# Fitting a helical minibinder to ribosomal RNA large subunit methyltransferase H

The chemical problem at this site was one of mixed character. Aromatic and aliphatic side chains lay among charged ones, beside a loop with exposed backbone groups. A binder had to cover the greasy parts without leaving polar groups stripped of water and short of partners.

The target was ribosomal RNA large subunit methyltransferase H from Veillonellaceae: MKYHIITIGKIKEAYLTAGMNEFLKRMKPFAQVEITVLAEEKMPARPSPAEKMQVLEKEGAKMSAHIRDTSYIYALDVQGRLLSSECLAAQMEEKSVHGYSEFTFIIGGPFGLAESVRTRAHQCISFGRMTFTHQMMRLLLLEQLYRVNKIQRHEPYHW

The starting design was a 78-residue minibinder: HNAKILRDFRRDFDREMRRIEAALDEVERKYRRARRYDGGGNRRARRRLAEDIRELAELLARLKQLADFLYRIIAAKQ

Computed backbone of the complex, before any changes:
């Protein structure tokens, strides 16, 4: 399975880096994971709604430029569809059979995600009803992908 | 060194778990109140609150498991 994670901003906490690296290590026999980290766009101190949208759309355009045509695209969005690990695993397996060679996960920056990116995505999904920082979301995503791989391979899930 | 890494980890994860616990407590209180006062007439609202409880409880359990995982990784490597 091939995953591409497109995200904004560098990880600043060593514990997050350690956790992400461990999940990447554990997934290496099962998956190829590519992470594209883009620079945050500057936001004015007190942006109007229009200024916020302009900054978000500039950010979104850079994200969209990294999406490949053969990719199935999930956007991580607080208001997205909540999927169980089992449902996500089954969905990815179906999409692979139907010609998608890669799954792309888009994590917005601290100001959210552009509407153009939500529209470009095949699905918007959520990890829960609580908002997490975009850096924590990277860790949560990798944990979810590891769980999905175990389910798809009918292997016991062990931490 | 490991003391700083563990301190930052505990700060952030304790904060997030407390946020989820508070949200869960609030939804549970709303659910209990809805059960007592609606007399069965607002089943859709109660069902939505029960779903929220389940989803928050699952998120909390997942975050606790992840915290245990991170603790073991940090402690074992250093």
């Amino acid at each position: 399975m091939k995953y591409h994670i497109i995200t904004i901003g560098k990880i600043k906490e060593a514990y997050l880096t350690a956790g992400m690296n461990e999940f990447l290590k554990r997934m290496k026999p099962f998956a190829q994971v590519e992470i594209t980290v883009l620079a945050e766009e500057k936001m004015p101190a007190r942006p109007s709604p229009a200024e916020k949208m302009q900054v978000l759309e500039k950010e979104g355009a850079k994200m969209s430029a990294h999406i490949r045509d053969t990719s199935y695209i999930y956007a991580l969005d607080v208001q997205g569809r909540l999927l169980s690990s089992e449902c996500l695993a089954a969905q990815m397996e179906e999409k692979s059979v139907h010609g998608y060679s890669e799954f792309t996960f888009i994590i917005g920056g601290p100001f959210g995600l552009a509407e153009s990116v939500r529209t470009r995505a095949h699905q918007c999904i959520s990890f829960g009803r609580m908002t997490f920082t975009h850096q924590m979301m990277r860790l949560l995503l990798l944990e979810q992908l590891y769980r999905v791989n175990k389910i798809q391979r009918h292997e016991p899930y062990h931490w | 060194h490991n003391a700083k890494i563990l301190r930052d980890f505990r700060r952030d994860f304790d904060r997030e778990m407390r946020r989820i616990e508070a949200a869960l407590d609030e939804v549970e209180r709303k659910y209990r109140r809805a059960r007592r006062y609606d007399g069965g007439g607002n089943r859709r609202a109660r069902r939505r609150l029960a779903e929220d409880i389940r989803e928050l409880a699952e998120l909390l359990a997942r975050l606790k498991q992840l915290a245990d995982f991170l603790y073991r990784i940090i402690a074992a490597k250093q």

Nothing here was measured in an experiment; structures and binding effects alike were computational predictions.

The binder's first helix ran from target Tyr15 to the target loop carrying Met130 and Phe132, and its second ran back past target Leu139, Phe23 and Trp159. Each trial introduced mutations into the best binder so far, called the reference.

## 1. p.Glu16Gln

For p.Glu16Gln, predicted binding to the target was higher. Binder Glu16, on the first helix, had rested against target Phe132. Glutamine kept that contact and added a hydrogen bond to the backbone of target Thr131, while binder Arg19 gained another bond to the same threonine. An amide can donate a hydrogen bond where a carboxylate cannot, which probably suited this loop. The variant became the reference.

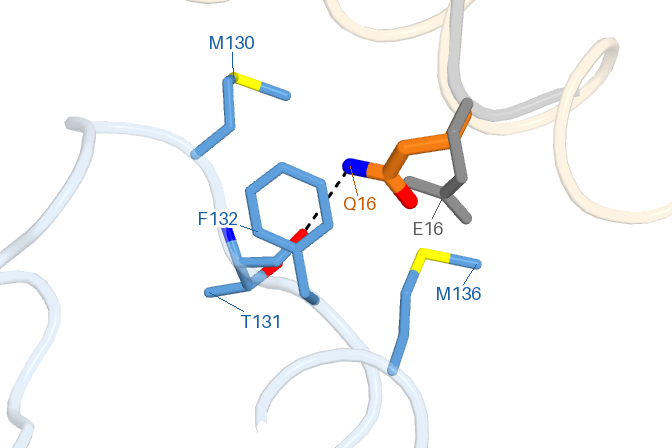
The p.Glu16Gln site with target Met130, Thr131 and Phe132, showing the old side chain in gray, the new in orange and the target residues in blue. Throughout, dashed lines are the polar contacts of just the one model drawn; the description keeps to bonds found in a majority of the models.

## 2. p.Leu56Gln + p.Phe69Leu + p.Ile73Leu

Predicted binding after p.Leu56Gln + p.Phe69Leu + p.Ile73Leu was greatly reduced. Along the second helix, binder Leu56 had lain against target Met130, which glutamine only grazed. Binder position 69 lost target Glu22, and position 73 lost target Ala18. Packing had thinned at both ends of the interface, though no single mutation could be blamed. The reference stood.

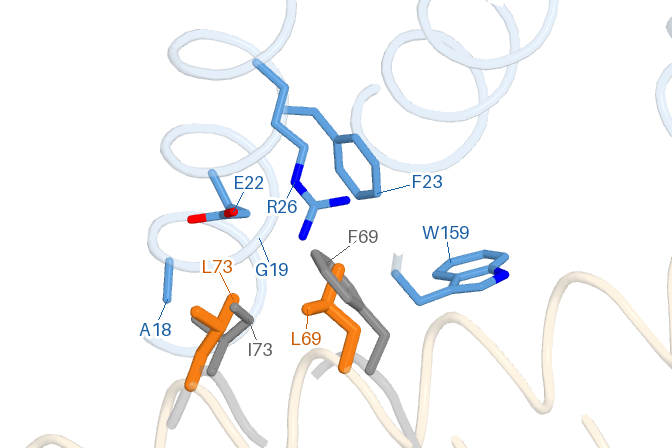
Mutations p.Phe69Leu + p.Ile73Leu near target Ala18, Glu22, Phe23 and Trp159.

## 3. p.Leu59Gln

With p.Leu59Gln in place, the binder was predicted to roughly match the reference. Leucine had touched target Gly128, Met130 and Phe132. Glutamine gave up the ring but hydrogen-bonded to the backbone of target Arg129 and Met130. This looked like an even trade, and the mutation was not kept.

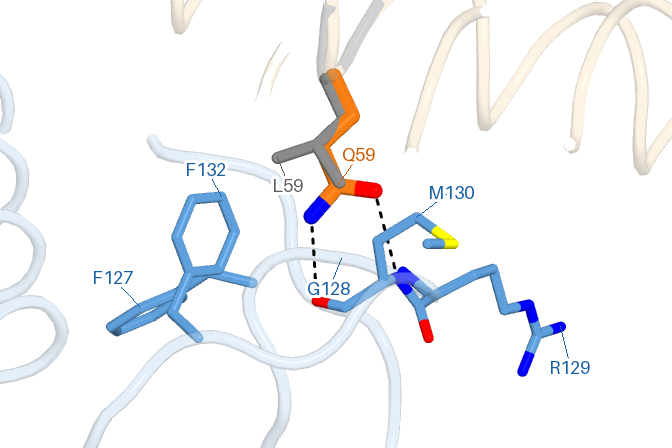
Mutation p.Leu59Gln beside target Gly128, Arg129, Met130 and Phe132.

## 4. p.Gln16Arg + p.Arg19Glu + p.Leu70Phe

In the predictions, p.Gln16Arg + p.Arg19Glu + p.Leu70Phe made the design bind worse. Binder Arg16 preserved the glutamine's contacts, but Glu19 lost the hydrogen bonds to target Thr131 and most of the contact with target Met130. Binder Phe70 reached beyond target Leu139 to Tyr15 and Gly19, while binder Ile73 and Ile74 each lost contact with a neighbor. Either a loosened loop or crowding by the new ring could have been responsible, and the set was dropped.

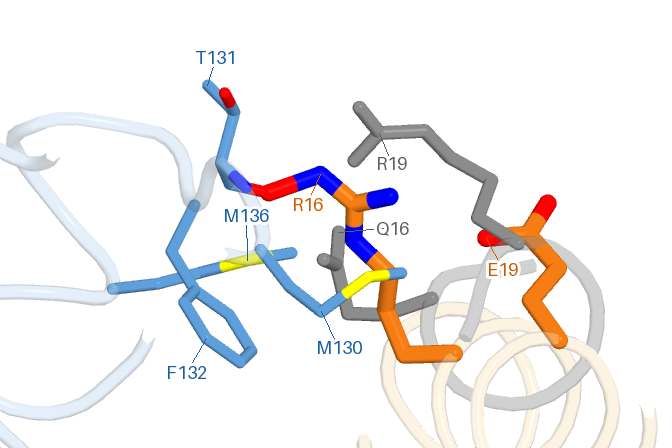
Mutations p.Gln16Arg + p.Arg19Glu by target Met130, Thr131 and Phe132.

## 5. p.Arg62Asp + p.Gln65Arg + p.Ile74Leu

The p.Arg62Asp + p.Gln65Arg + p.Ile74Leu variant was predicted to engage the target far less strongly than the reference did. Previously, binder Arg62 had brushed target Gln144 and Trp159, binder Gln65 had leaned on that tryptophan, and binder Ile74 had met target Tyr15. The variant could not be placed reliably, so no new contacts explained the result. It was discarded.

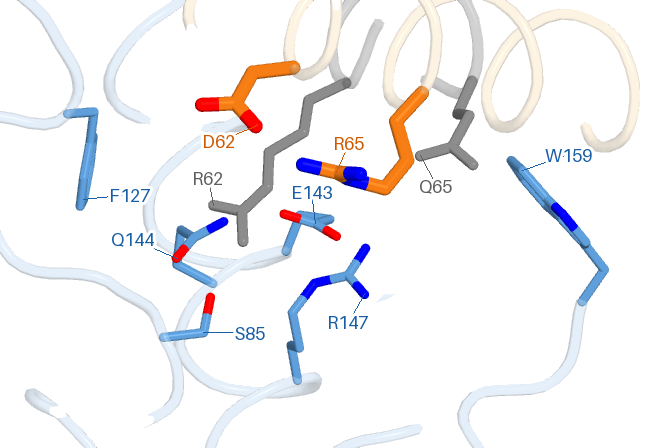
Mutations p.Arg62Asp + p.Gln65Arg with target Glu143, Gln144, Arg147 and Trp159.

## 6. p.Asp68Ala

Variant p.Asp68Ala was modelled as a binder about equivalent to the reference. Neither side chain at this second-helix position made lasting contact with the target, which plausibly explained why the charge mattered little. Aspartate stayed.

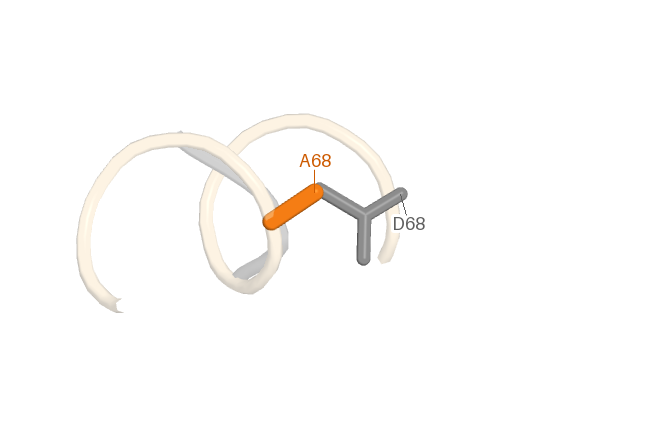
Mutation p.Asp68Ala, with no target residue near enough to draw.

## 7. p.Phe69His

For p.Phe69His, computed binding was lower. Binder Phe69 had spanned target Glu22, Phe23 and Trp159, whereas histidine reached only the tryptophan. Binder Arg19 also lost a hydrogen bond to target Thr131. The smaller, more polar ring apparently covered this patch less well, and phenylalanine was retained.

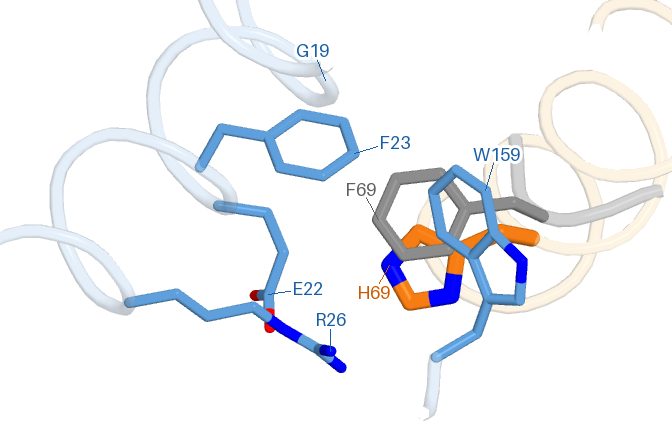
Mutation p.Phe69His facing target Glu22, Phe23 and Trp159.

## 8. p.Arg19Lys + p.Glu55Asp + p.Gln65Lys

Expected binding after p.Arg19Lys + p.Glu55Asp + p.Gln65Lys was essentially unchanged. The three positions still met target Met130, Leu82 and Trp159, respectively. Binder Lys19 lacked arginine's hydrogen bonds to target Thr131, hinting that these were dispensable when a long, positive side chain still covered the methionine. The reference remained.

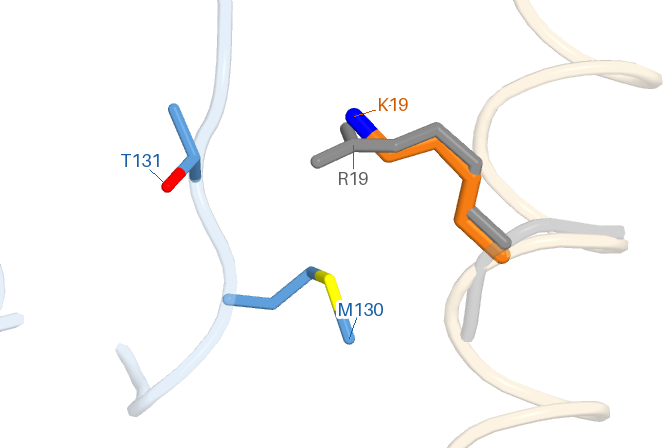
Mutation p.Arg19Lys next to target Met130 and Thr131.

## 9. p.Asp8Leu + p.Leu59Pro + p.Gln65Arg

With p.Asp8Leu + p.Leu59Pro + p.Gln65Arg in place, the binder was predicted to fall far short of the reference. Binder Leu8 scarcely reached target Tyr15, where aspartate had nestled. Binder Pro59 lost target Met130 and Phe132, and binder Arg65 brought positive charge near target Arg147. Proline may also have distorted the helix, since it lacks a backbone amide hydrogen, but these effects could not be separated. None of the mutations was kept.

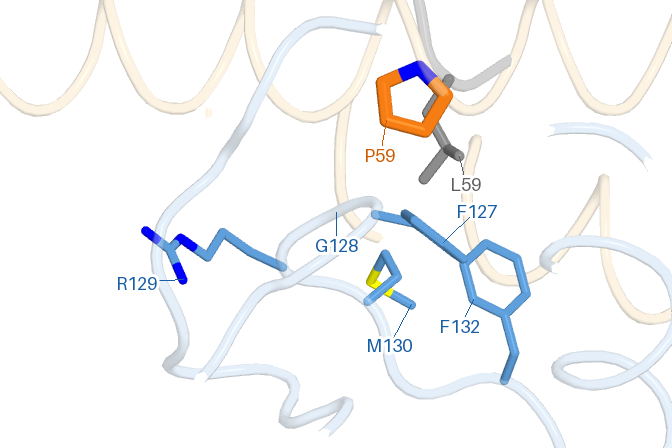
Mutation p.Leu59Pro alongside target Phe127, Gly128, Met130 and Phe132.

## 10. p.Asp12Glu + p.Gln16Met + p.Arg19Met

As modelled, p.Asp12Glu + p.Gln16Met + p.Arg19Met made the design bind worse. Binder Glu12 escaped the nearby negative charge of target Glu13 but lost aspartate's hydrogen bond to target Tyr15. The methionines maintained packing against the target loop, yet neither bonded to its Thr131. Greasy contact seemingly could not replace these polar links taken together, and the set was rejected.

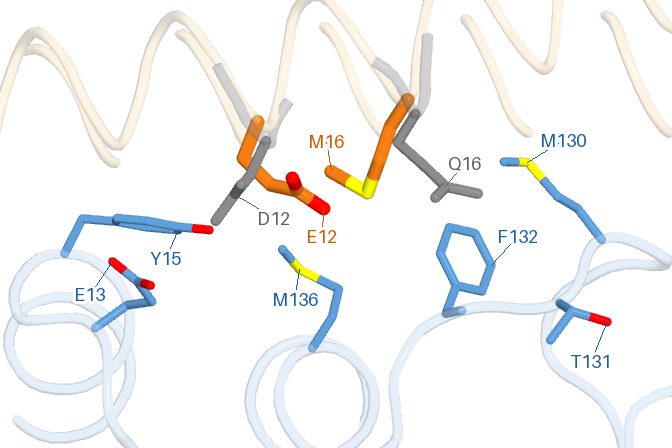
Mutations p.Asp12Glu + p.Gln16Met among target Glu13, Tyr15, Thr131 and Phe132.

## 11. p.Phe69Tyr

The p.Phe69Tyr variant was expected to engage the target less strongly than the reference did. Tyrosine kept all of phenylalanine's partners and added a hydrogen bond to target Arg26, while binder Ile73 lost target Ala18. The contacts did not clearly explain the decline; perhaps removing water from the hydroxyl cost more than its bond repaid. The binder kept Phe69.

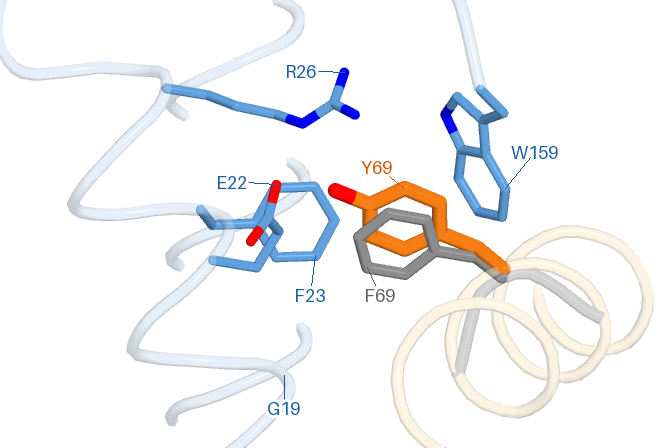
Mutation p.Phe69Tyr with target Glu22, Phe23, Arg26 and Trp159.

## 12. p.Leu66Phe

Variant p.Leu66Phe behaved, in prediction, as a severely compromised binder. Binder Leu66 had sat among target Phe23, Leu139 and Trp159. Phenylalanine also reached target Leu140 and Glu143, but farther along the helix, binder Leu56 parted from target Met130. The larger side chain may have wedged the helix out of position despite touching more residues. Leucine stayed.

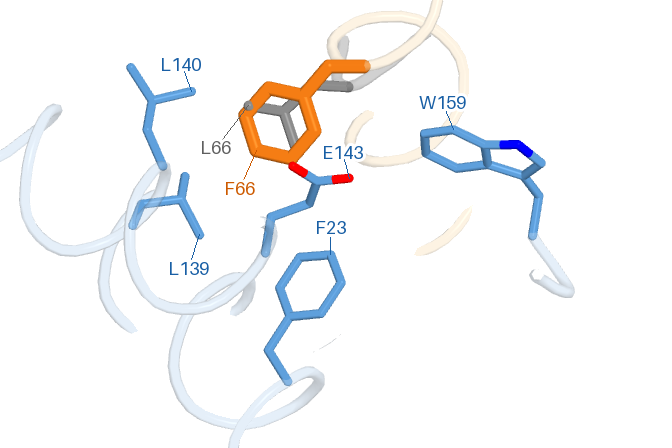
Mutation p.Leu66Phe amid target Phe23, Leu139, Leu140, Glu143 and Trp159.

## 13. p.Asp8Asn + p.Phe13Leu + p.Leu70Val

For p.Asp8Asn + p.Phe13Leu + p.Leu70Val, predicted binding was much lower. Binder Asn8 replaced a repulsion from target Glu13 with a hydrogen bond. However, binder Leu13 lost the ring's contacts with target Tyr15 and Met136, and binder Val70 hardly reached target Leu139. Shrinking two hydrophobic side chains probably outweighed any polar gain, and the reference held.

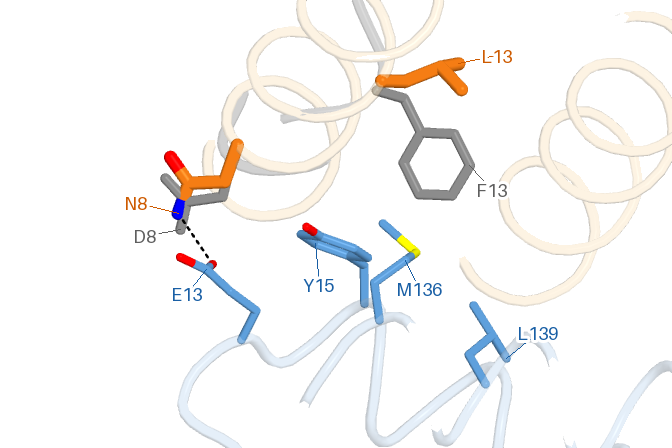
Mutations p.Asp8Asn + p.Phe13Leu near target Glu13, Tyr15 and Met136.

## 14. p.Asp52Ala + p.Leu59Gln + p.Leu63Phe

Computed binding after p.Asp52Ala + p.Leu59Gln + p.Leu63Phe was improved. Binder position 52 had no stable target contact before or after. Binder Gln59 traded target Phe132 for a bond to the backbone of target Met130. Binder Phe63 met target Phe132, as leucine had, and binder Ile20 now joined it. Elsewhere, binder Arg62 settled against target Arg147 and Trp159, while binder Glu55 left target Leu82.

Since p.Leu59Gln alone had been neutral, the larger ring may have supplied the packing that glutamine surrendered, though alanine's preference for helices could also have helped. All three mutations entered the new reference.

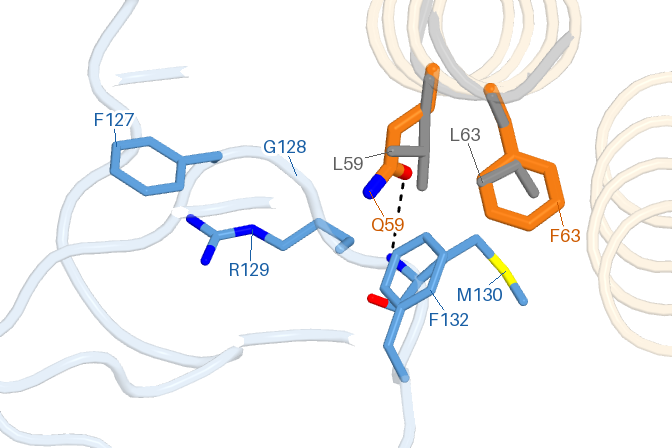
Mutations p.Leu59Gln + p.Leu63Phe beside target Gly128, Met130 and Phe132.

## 15. p.Ile5Val + p.Asp8Asn + p.Ile73Leu

With p.Ile5Val + p.Asp8Asn + p.Ile73Leu in place, the binder roughly matched the reference in predicted affinity. Binder Val5 retained target Ala14 and Tyr15, and binder Leu73 retained target Ala18 and Glu22. Binder Asn8 again bonded to target Glu13, without evident net benefit. These conservative mutations were not carried forward.

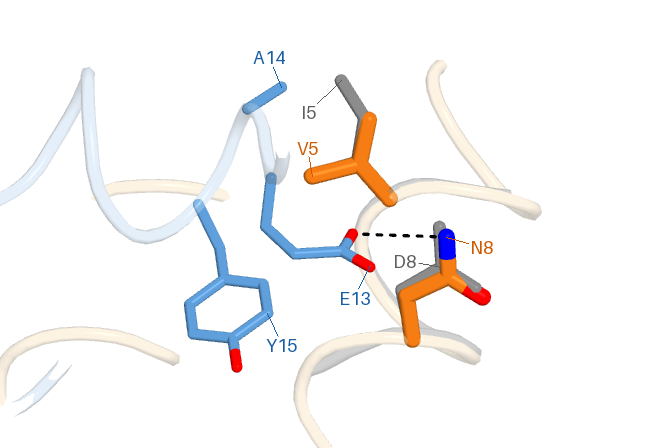
Mutations p.Ile5Val + p.Asp8Asn by target Glu13, Ala14 and Tyr15.

## 16. p.Leu70Met

By prediction, p.Leu70Met made the design bind far worse. Binder Leu70 had rested on target Leu139, but the variant had no dependable bound arrangement to inspect. Together with the earlier phenylalanine and valine variants, which carried other mutations too, this suggested a need for leucine's particular shape. The reference was unchanged.

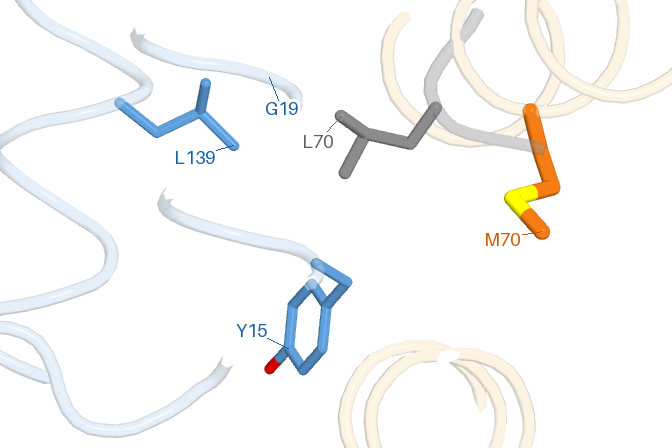
Mutation p.Leu70Met overlaid on the reference pose, with target Tyr15, Gly19 and Leu139.

## 17. p.His1Ser + p.Asp8Asn + p.Arg48Asp

The p.His1Ser + p.Asp8Asn + p.Arg48Asp variant was computed to engage the target far less strongly than the reference did, and its placement was uncertain. Neither binder His1, at the chain's start, nor Arg48, on the second helix, had steadily touched the target, and binder Asn8 had been tolerated in trial 15. The contacts left this loss unexplained, and the variant was set aside.

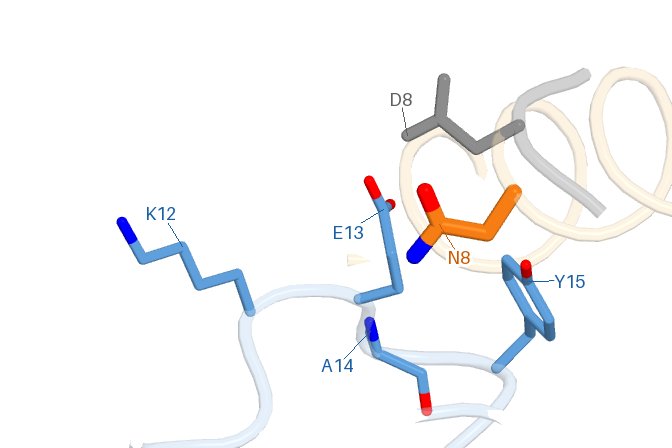
Mutation p.Asp8Asn overlaid on the reference pose, with target Glu13, Ala14 and Tyr15.

## What the target asked of a binder

The best design came from trial 14. It carried p.Glu16Gln + p.Asp52Ala + p.Leu59Gln + p.Leu63Phe and was predicted to bind better than the start, with a confidently modelled interface.

Its sequence was: HNAKILRDFRRDFDRQMRRIEAALDEVERKYRRARRYDGGGNRRARRRLAEAIRELAEQLARFKQLADFLYRIIAAKQ

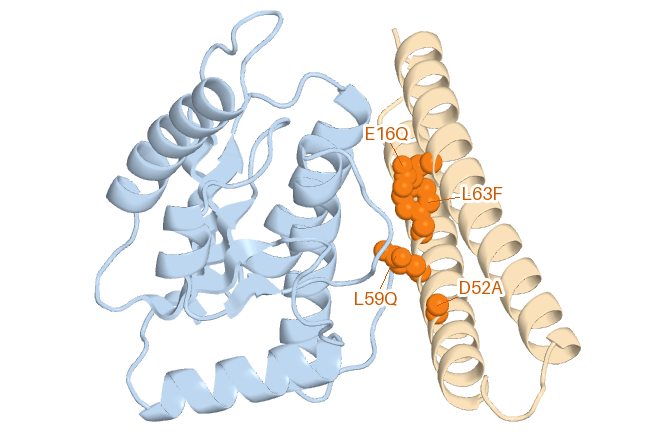
The whole final complex, with the target pale blue, the binder pale orange and side chains that differ from the start as orange spheres.

At the target loop, the predictions favored backbone hydrogen bonds backed by hydrophobic packing. Binder Gln16 was the clearest case, with Gln59 and Phe63 favored in combination with Ala52. Binder Ile20, Leu56 and a long, positive residue at 19 covered target Met130.

Elsewhere, they favored closely fitted nonpolar side chains: binder Leu66 and Leu70 against target Leu139, and binder Phe69 across target Phe23 and Trp159. Less direct evidence supported binder Asp12 and Phe13 beside target Tyr15. Binder positions 5, 55, 68 and 73 could accept modest changes.

The predictions argued against extra bulk at binder position 66, a polar ring at 69 and a different shape at 70. From combined mutations only, they also cautioned against proline at 59, arginine at 65 and swapping the binder's arginines for acidic residues. Overall, they rewarded a good fit more than added contact.